Researcher: The target is the HD domain of ribonuclease Y 1 from Levilactobacillus brevis: ALAHSIEVAKITGVLAAELGEDVTLAKRAGLLHDIGRAAEHEDDNSYITTGMELTKKYRESSVVVNAIAAQAEETAAQSVIAELVSTADIISAT

The starting binder is an antibody Fv: VH: QVQLQQSGPRLVRPSQTLSLTCAISGDLGLGLGYYYSWIRQSPSRGLEWLGRTSLLPFLGNDYAVSVKSRITVNPDTSRNQFTLQLNSVTPEDTALYYCARSKIKSKSGAFLYWGQGTLVTVSS VL: QSALTQPASVSGSPGQSITISCTGTSSDIGDGNYVSWYQQHPDKAPKVLLYDDSNRPSGVSSRFSGSKSGNTASLTISGLQAEDQADYHCSSLASDNTLVFGGGTKLTVL

Backbone model:
């Protein structure tokens, strides 16, 4: 939901600030990480592909695209920001 | 590509501590979104998960009941590695030891990346 | 004893389909638990075939499929090939957040 995405964005931003990362980019990656969930999906992972396609279509940073992609079990985070989004998502769920 | 490279002694005497190291190369080294596990394999017991750690302090470590009183798994971020310490070993601890990585958010806890394996013999 | 029960061995001829079962308690492999499957050739580390009951990682042949019903997971290998001769292991993230494995199944391709 939107509330979850805002919470993840806020947590990611705080973590980025502590590590000297780009706070604006971190907040954006956190905000957009679940954007693919707006569409109806048959399985748990199809929202990830949709999110990657949407963010690529609208020319988002490769950091944002990878933060979405790294939600998939087989895809590695390729930036510190992508790892922070994953961490924030875990924190938000607890 | 991520690679897990194991090191440590191959012979340990009974009652001593078995210590193994797993070094992570590629990508970002030790990552925040992952569990790092030790798994062993023997003819009599097959594959046996021993325990895991992560870099997230609020999650804690998980250990198999069978070794819980003797095991410690710790990350070492400065060296991009994690370690196994198994205290008070007996010949029953003789096995092929693997390190492995899984995602914290994984529903099955599947291990997509494995070390090469280290055969450890516990013998006088 | 292993927490999950697999047949010790299975055999089949090239081109056939075979199924390997993996059964345990509801706390180990029940409705709230997800299964992974691994292939292991001699002297090699296990390699993931399936995760989350039925998902194949990139690079794993579509001949491998999985399902789970009740406390039993199944791995099906269709169109058997000589290279499929290996050991197969199931694993589950149990309800107590520990990982449990099956005893392993040796597949022989005749």
């Amino acid at each position: 939901a939107l509330a979850h995405s805002i919470e993840v964005a806020k947590i990611t931003g705080v973590l980025a600030a502590e590590l000297g990362e780009d706070v604006t980019l971190a907040k954006r990656a956190g905000l957009l990480h679940d954007i693919g969930r707006a569409a109806e999906h048959e399985d748990d992972n199809s929202y990830i592909t949709t999110g990657m396609e949407l963010t690529k279509k609208y020319r988002e940073s490769s950091v944002v695209v990878n933060a979405i992609a790294a939600q998939a079990e087989e895809t590695a985070a390729q930036s510190v920001i992508a790892e922070l989004v994953s961490t924030a998502d875990i924190i938000s769920a607890t | 590509q991520v690679q897990l490279q194991q090191s440590g002694p191959r012979l340990v005497r009974p009652s001593q501590t078995l210590s193994l190291t797993c070094a992570i190369s590629g990508d970002l080294g030790l990552g925040l979104g992952y569990y790092y596990s030790w798994i062993r394999q023997s003819p009599s017991r097959g594959l046996e998960w021993l325990g895991r750690t992560s870099l997230l302090p609020f999650l804690g470590n998980d250990y198999a009941v069978s070794v819980k009183s003797r095991i410690t798994v710790n990350p070492d971020t400065s060296r991009n590695q994690f370690t196994l310490q198994l205290n008070s070993v007996t010949p029953e601890d003789t096995a092929l030891y693997y390190c492995a990585r899984s995602k914290i958010k994984s529903k099955s806890g599947a291990f997509l990346y494995w070390g090469q394996g280290t055969l450890v013999t516990v013998s006088s | 004893q292993s927490a999950l029960t697999q047949p010790a061995s299975v055999s089949g001829s090239p081109g056939q389909s075979i199924t390997i079962s993996c059964t345990g308690t509801s706390s180990d492999i029940g409705d709230g638990n997800y299964v992974s499957w691994y292939q292991q050739h001699p002297d090699k580390a296990p390699k993931v075939l399936l995760y989350d009951d039925s998902n194949r990682p990139s690079g794993v042949s579509s001949r491998f499929s999985g399902s789970k019903s009740g406390n039993t997971a199944s791995l099906t290998i269709s169109g058997l090939q000589a290279e499929d001769q290996a050991d197969y292991h199931c694993s589950s993230l149990a309800s107590d957040n520990t990982l449990v494995f099956g005893g392993g199944t040796k597949l022989t391709v005749l």

How does it sit?

Modeller: Every structure and binding outcome here is computed, not measured. H: and L: mark the heavy and light chains, each numbered sequentially; unprefixed residues are the target's.

In CDR-H3, H:Lys103 hydrogen-bonds to the backbone of Ala70, Ala72 and Thr75, and H:Ser106 to Glu73. H:Lys105 and H:Lys107 form salt bridges with Asp89 and Asp44, respectively. CDR-H2 covers Thr87, Ile90 and Ile91, CDR-H1 meets Ser79 and Glu83 through H:Leu28, and the light chain borders Glu73.

Researcher: Give a verdict on H:glycine 29 to leucine: tighter, looser, or same binding?

Modeller: Much tighter, by prediction, so this candidate becomes the template for further mutations. Glycine has no steady contact, whereas leucine lies against Ala77, Gln78, Ser79, Val80 and Glu83. H:Leu28 leaves Glu83, but H:Leu30 and H:Gly31 gain backbone hydrogen bonds to it, suggesting a better-seated CDR-H1.

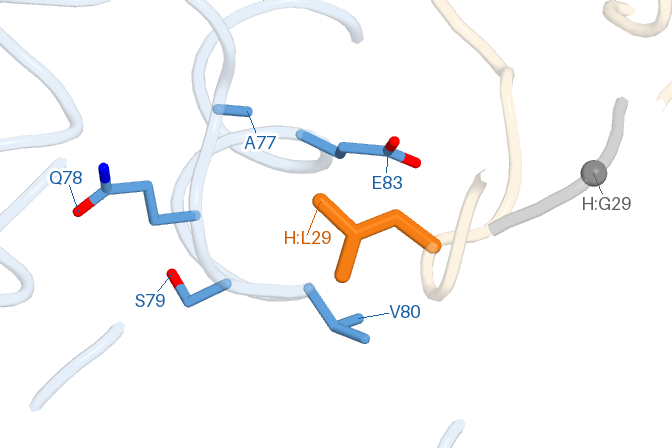
H:glycine 29 to leucine beside Ala77 through Val80 and Glu83, with the old residue gray, the new orange and the target's blue. Here and below, any dashes link polar atoms that lie close in one sampled model; the text counts only contacts that most of the models share.

Researcher: Would H:leucine 29 to glycine, with H:leucine 55 to valine, make the binder better?

Modeller: Probably not; it looks far worse in the model. Position 29's packing and both new backbone bonds disappear. Neither residue at position 55 in CDR-H2 has a steady contact, so the reversal is the likelier cause.

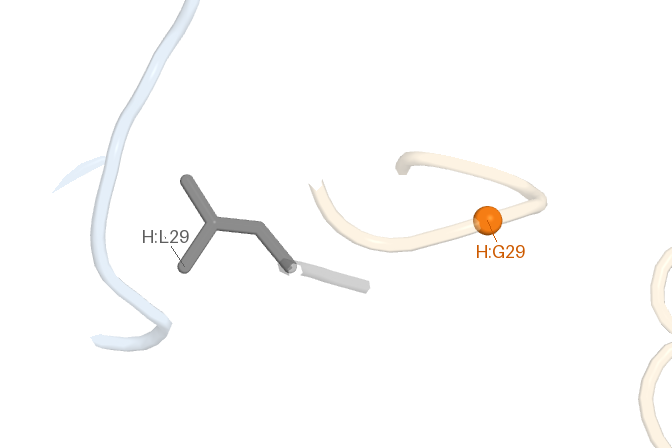
H:leucine 29 to glycine, with no target residue near enough to draw.

Researcher: Does H:leucine 32 to tyrosine, with L:arginine 56 to lysine, weaken or strengthen the association?

Modeller: Weakens it, by prediction. H:Leu32 grazes Glu83, Leu84 and Thr87; tyrosine loses Leu84, and H:Leu29 leaves Gln78. In CDR-L2, arginine and lysine both just brush Glu74. The two effects cannot be separated.

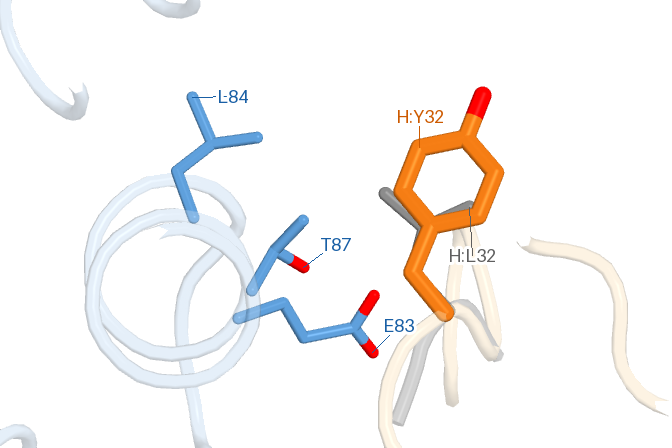
H:leucine 32 to tyrosine near Glu83, Leu84 and Thr87.

Researcher: Your verdict on H:serine 106 to methionine?

Modeller: Much looser, as computed. Serine hydrogen-bonds to Glu73, while the methionine candidate cannot be placed reliably. A long nonpolar side chain probably suits this acidic spot less than a small hydroxyl does.

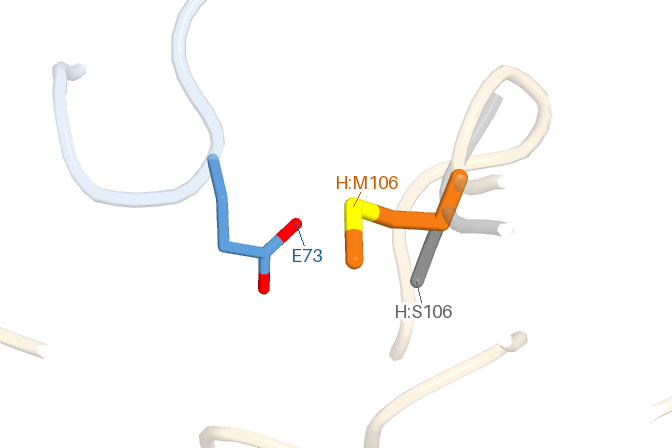
H:serine 106 to methionine beside Glu73.

Researcher: Would H:glycine 31 to threonine, with H:lysine 105 to arginine, improve the binder?

Modeller: Probably not; predicted binding is far worse. In the template, glycine's backbone bonds to Glu83, and lysine pairs with Asp89 while resting on Ile90. The new pose is too uncertain to show what replaces these contacts or which mutation is responsible.

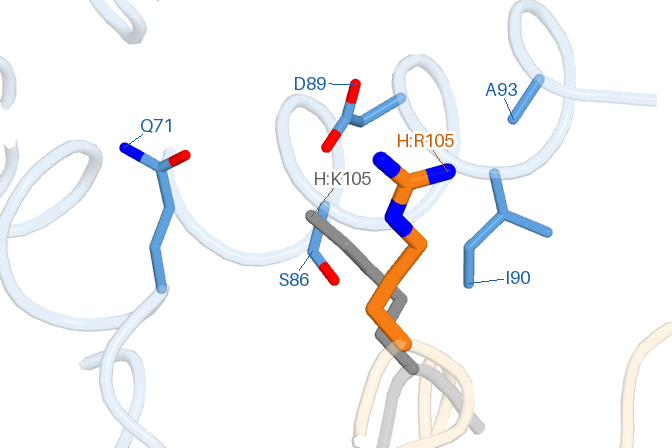
H:lysine 105 to arginine near Ser86, Asp89 and Ile90.

Researcher: Does H:leucine 32 to phenylalanine weaken or strengthen binding?

Modeller: Weakens it greatly in the prediction. The light touch on Leu84 goes, as does H:Leu30's backbone bond to Glu83. An aromatic ring may disturb how the loop meets the helix.

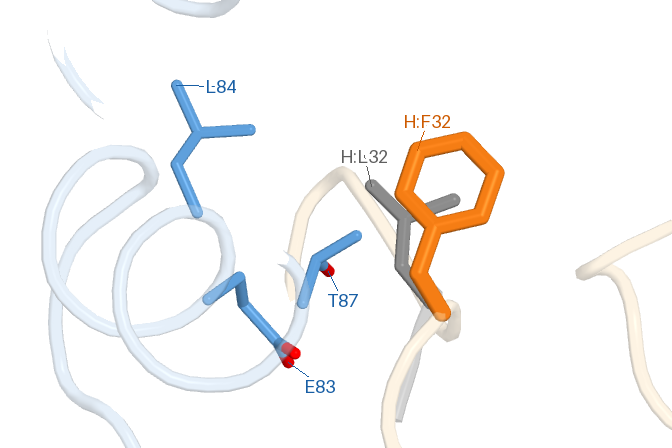
H:leucine 32 to phenylalanine near Glu83, Leu84 and Thr87.

Researcher: Tighter, looser, or the same for L:tyrosine 51 to arginine?

Modeller: Predicted to be much looser. This framework tyrosine rests against Glu73. Arginine keeps that contact and adds salt bridges to Glu73 and Glu74, while H:Leu29 loses Val80. The contacts hardly explain so large a drop; matching charges is no guarantee of improvement.

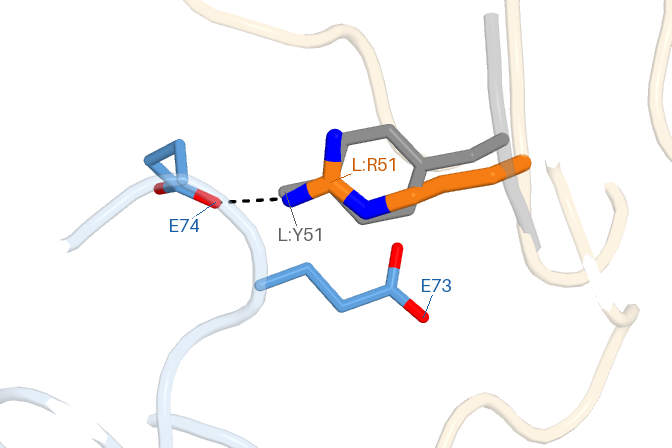
L:tyrosine 51 to arginine beside Glu73 and Glu74.

Researcher: Would L:tyrosine 51 to leucine make the binder better?

Modeller: Probably not; it looks worse as modelled. Leucine still meets Glu73, but the H:Lys107 bridge to Asp44 and L:Ser58's backbone bond to Glu74 vanish. Both replacements disturb contacts elsewhere, so tyrosine may help position the Fv.

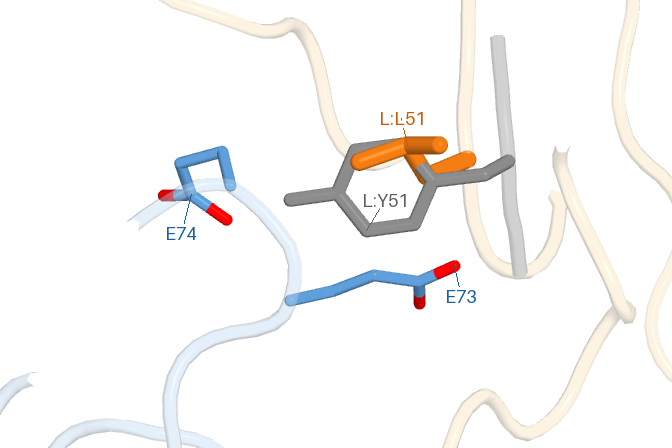
L:tyrosine 51 to leucine beside Glu73 and Glu74.

Researcher: Does H:phenylalanine 58 to isoleucine, with H:glycine 60 to proline, weaken or strengthen the association?

Modeller: Strengthens it, by prediction, and both join the template. Phenylalanine lies on Ile90 and Ile91, whereas isoleucine meets Thr94. Position 60 has no steady contact either way, though proline may stiffen CDR-H2. Neither mutation can take the credit alone.

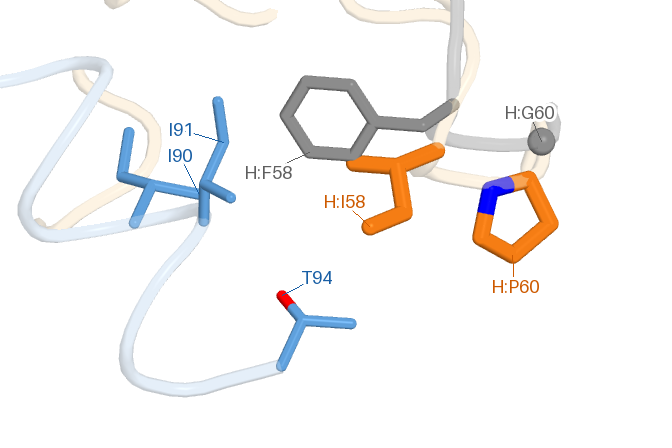
H:phenylalanine 58 to isoleucine and H:glycine 60 to proline, with Ile90, Ile91 and Thr94.

Researcher: Give a verdict on H:leucine 56 to glutamine.

Modeller: About the same computed binding, so the template keeps leucine. Both sit against Thr87 and Ile90, and glutamine adds a hydrogen bond to Thr87. Elsewhere, L:Tyr51 engages Glu74, and Val80 passes from H:Leu29 to H:Leu30. The added bonding may only repay the cost of taking polar groups out of water.

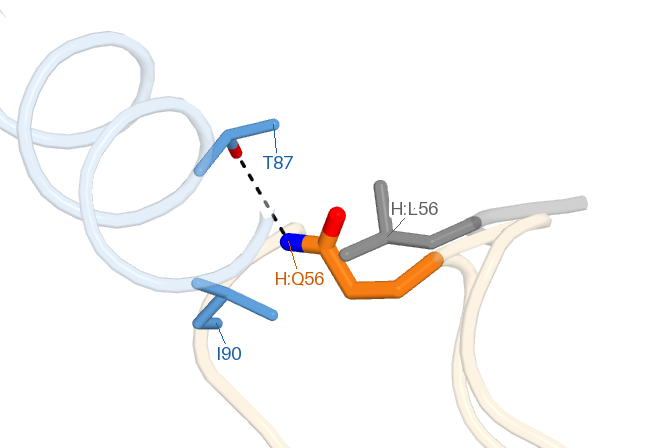
H:leucine 56 to glutamine beside Thr87 and Ile90.

Researcher: Would H:glycine 33 to threonine make the binder better?

Modeller: Probably, yes; predicted binding improves, and this becomes the template. Glycine makes no lasting contact, but threonine reaches Ser86 and Ile90, and H:Leu30 settles against Glu83. A small branched side chain may both fill space along the helix and restrain CDR-H1.

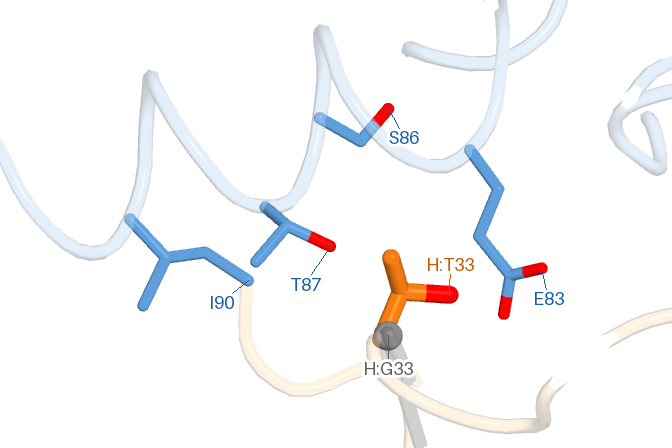
H:glycine 33 to threonine near Glu83, Ser86, Thr87 and Ile90.

Researcher: Does H:lysine 103 to proline weaken or strengthen binding?

Modeller: Weakens it, as modelled. Proline still touches Glu73 but loses the bonds to the backbone of Ala70, Ala72 and Thr75, and H:Leu112 leaves Glu74. Lysine's amino group can donate hydrogen bonds to backbone carbonyls; proline has no donor, which probably explains the decline.

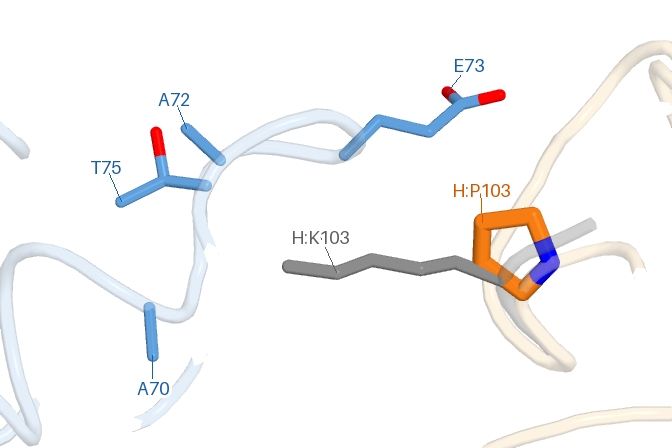
H:lysine 103 to proline near Ala70, Ala72, Glu73 and Thr75.

Researcher: Tighter, looser, or the same for H:leucine 29 to asparagine?

Modeller: About the same by prediction, and leucine stays. Asparagine gives up Ala77 through Val80 and keeps only Glu83, yet the neighbouring backbone bonds survive. Leucine's advantage over glycine may therefore owe more to loop shape than to broad hydrophobic contact.

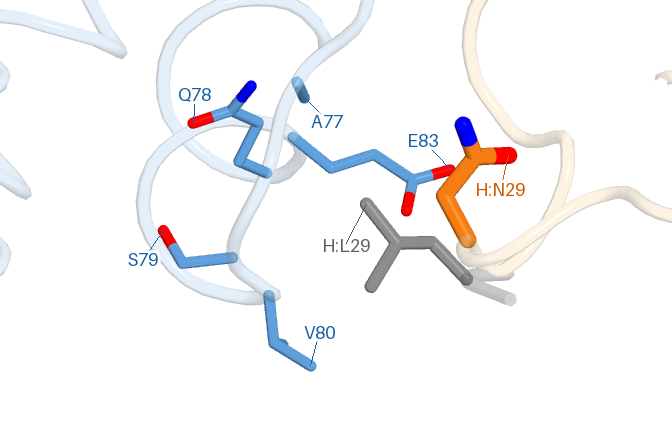
H:leucine 29 to asparagine near Ala77 through Val80 and Glu83.

Researcher: Would H:threonine 33 to proline improve the binder?

Modeller: Probably not; it looks unchanged in the model, so threonine stays. Proline keeps Ser86 and trades Ile90 for Glu83, with some contacts shifting elsewhere. Either compact residue may supply the contact and restraint that glycine lacks.

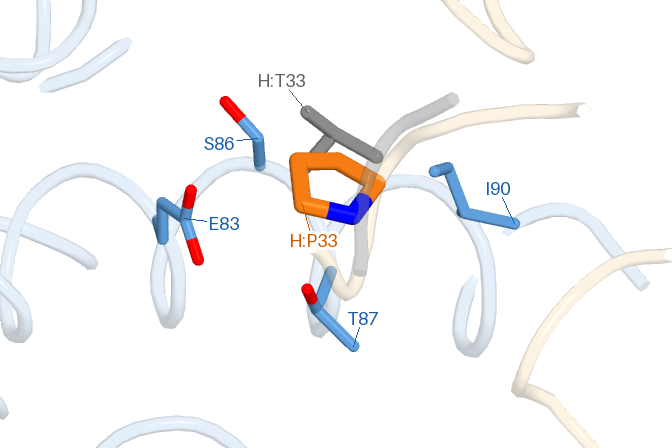
H:threonine 33 to proline near Glu83, Ser86, Thr87 and Ile90.

Researcher: Does H:isoleucine 104 to valine, with H:leucine 112 to isoleucine, weaken or strengthen the association?

Modeller: It is predicted to weaken it. Within CDR-H3, valine keeps the contact with Ile90, but position 112 loses Glu73 and Glu74. L:Ser58's backbone bond to Glu74 also goes, although H:Leu59 gains Ile90. Losses at the acidic loop are a plausible cause, but neither mutation is isolated.

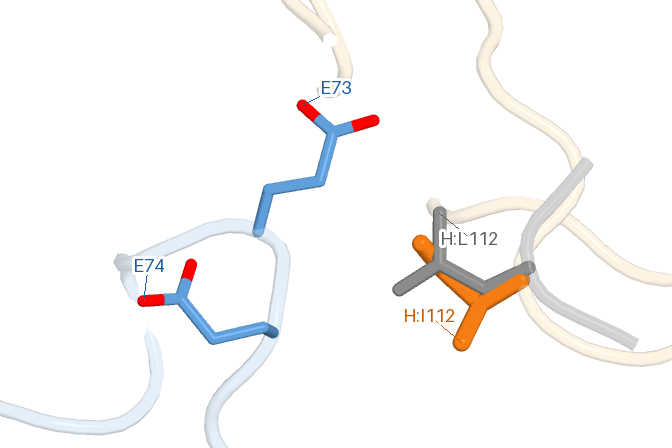
H:leucine 112 to isoleucine near Glu73 and Glu74.

Researcher: Your verdict on H:leucine 32 to valine?

Modeller: Looser, as computed. In this template, leucine rests on Thr87 and makes a backbone bond to Glu83. Valine keeps the bond but leans on Glu83 instead of Thr87, and H:Thr33 likewise shifts from Ile90 to Glu83. With aromatic candidates also faring worse, leucine's shape seems the best fit among those tried.

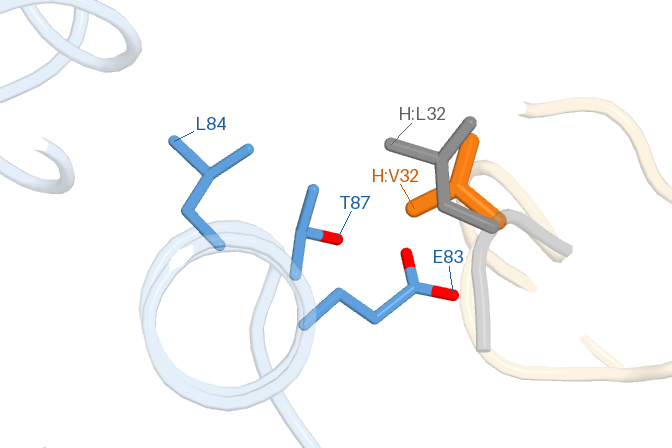
H:leucine 32 to valine near Glu83, Leu84 and Thr87.

Researcher: Which candidate ranks highest overall?

Modeller: The one combining H:glycine 29 to leucine, H:glycine 33 to threonine, H:phenylalanine 58 to isoleucine and H:glycine 60 to proline. Its predicted binding is far better than the starting design's, and its interface is modelled with confidence.

Its sequence is: VH: QVQLQQSGPRLVRPSQTLSLTCAISGDLLLGLTYYYSWIRQSPSRGLEWLGRTSLLPILPNDYAVSVKSRITVNPDTSRNQFTLQLNSVTPEDTALYYCARSKIKSKSGAFLYWGQGTLVTVSS VL: QSALTQPASVSGSPGQSITISCTGTSSDIGDGNYVSWYQQHPDKAPKVLLYDDSNRPSGVSSRFSGSKSGNTASLTISGLQAEDQADYHCSSLASDNTLVFGGGTKLTVL

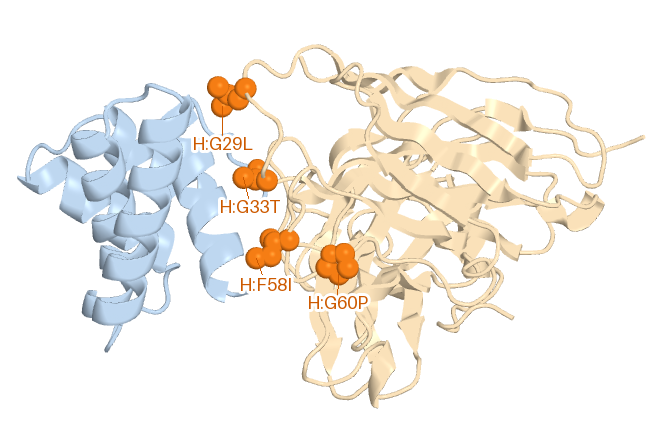
The whole final complex, with the target pale blue, the binder pale orange and side chains that differ from the start as orange spheres.

Researcher: What does this target want from a binder?

Modeller: Along the helix, the predictions favor a CDR-H1 whose backbone bonds to Glu83. That goes with leucine or asparagine at H:29, leucine at H:32, and threonine or proline at H:33. In CDR-H2, leucine or glutamine at H:56 covers Thr87 and Ile90, and H:Ile58 with H:Pro60 is favored as a pair. The best candidate also keeps H:Ile104 on Ile90 and H:Lys105 paired with Asp89.

At the acidic loop, they favor H:Lys103 donating hydrogen bonds to the target's backbone, a small hydroxyl at H:106, and H:Leu112 and L:Tyr51 against Glu73.

They disfavor glycine at H:29 or H:33, aromatics or valine at H:32, proline at H:103 and methionine at H:106. They also disfavor replacing L:Tyr51 with leucine or arginine, even though arginine offers extra salt bridges.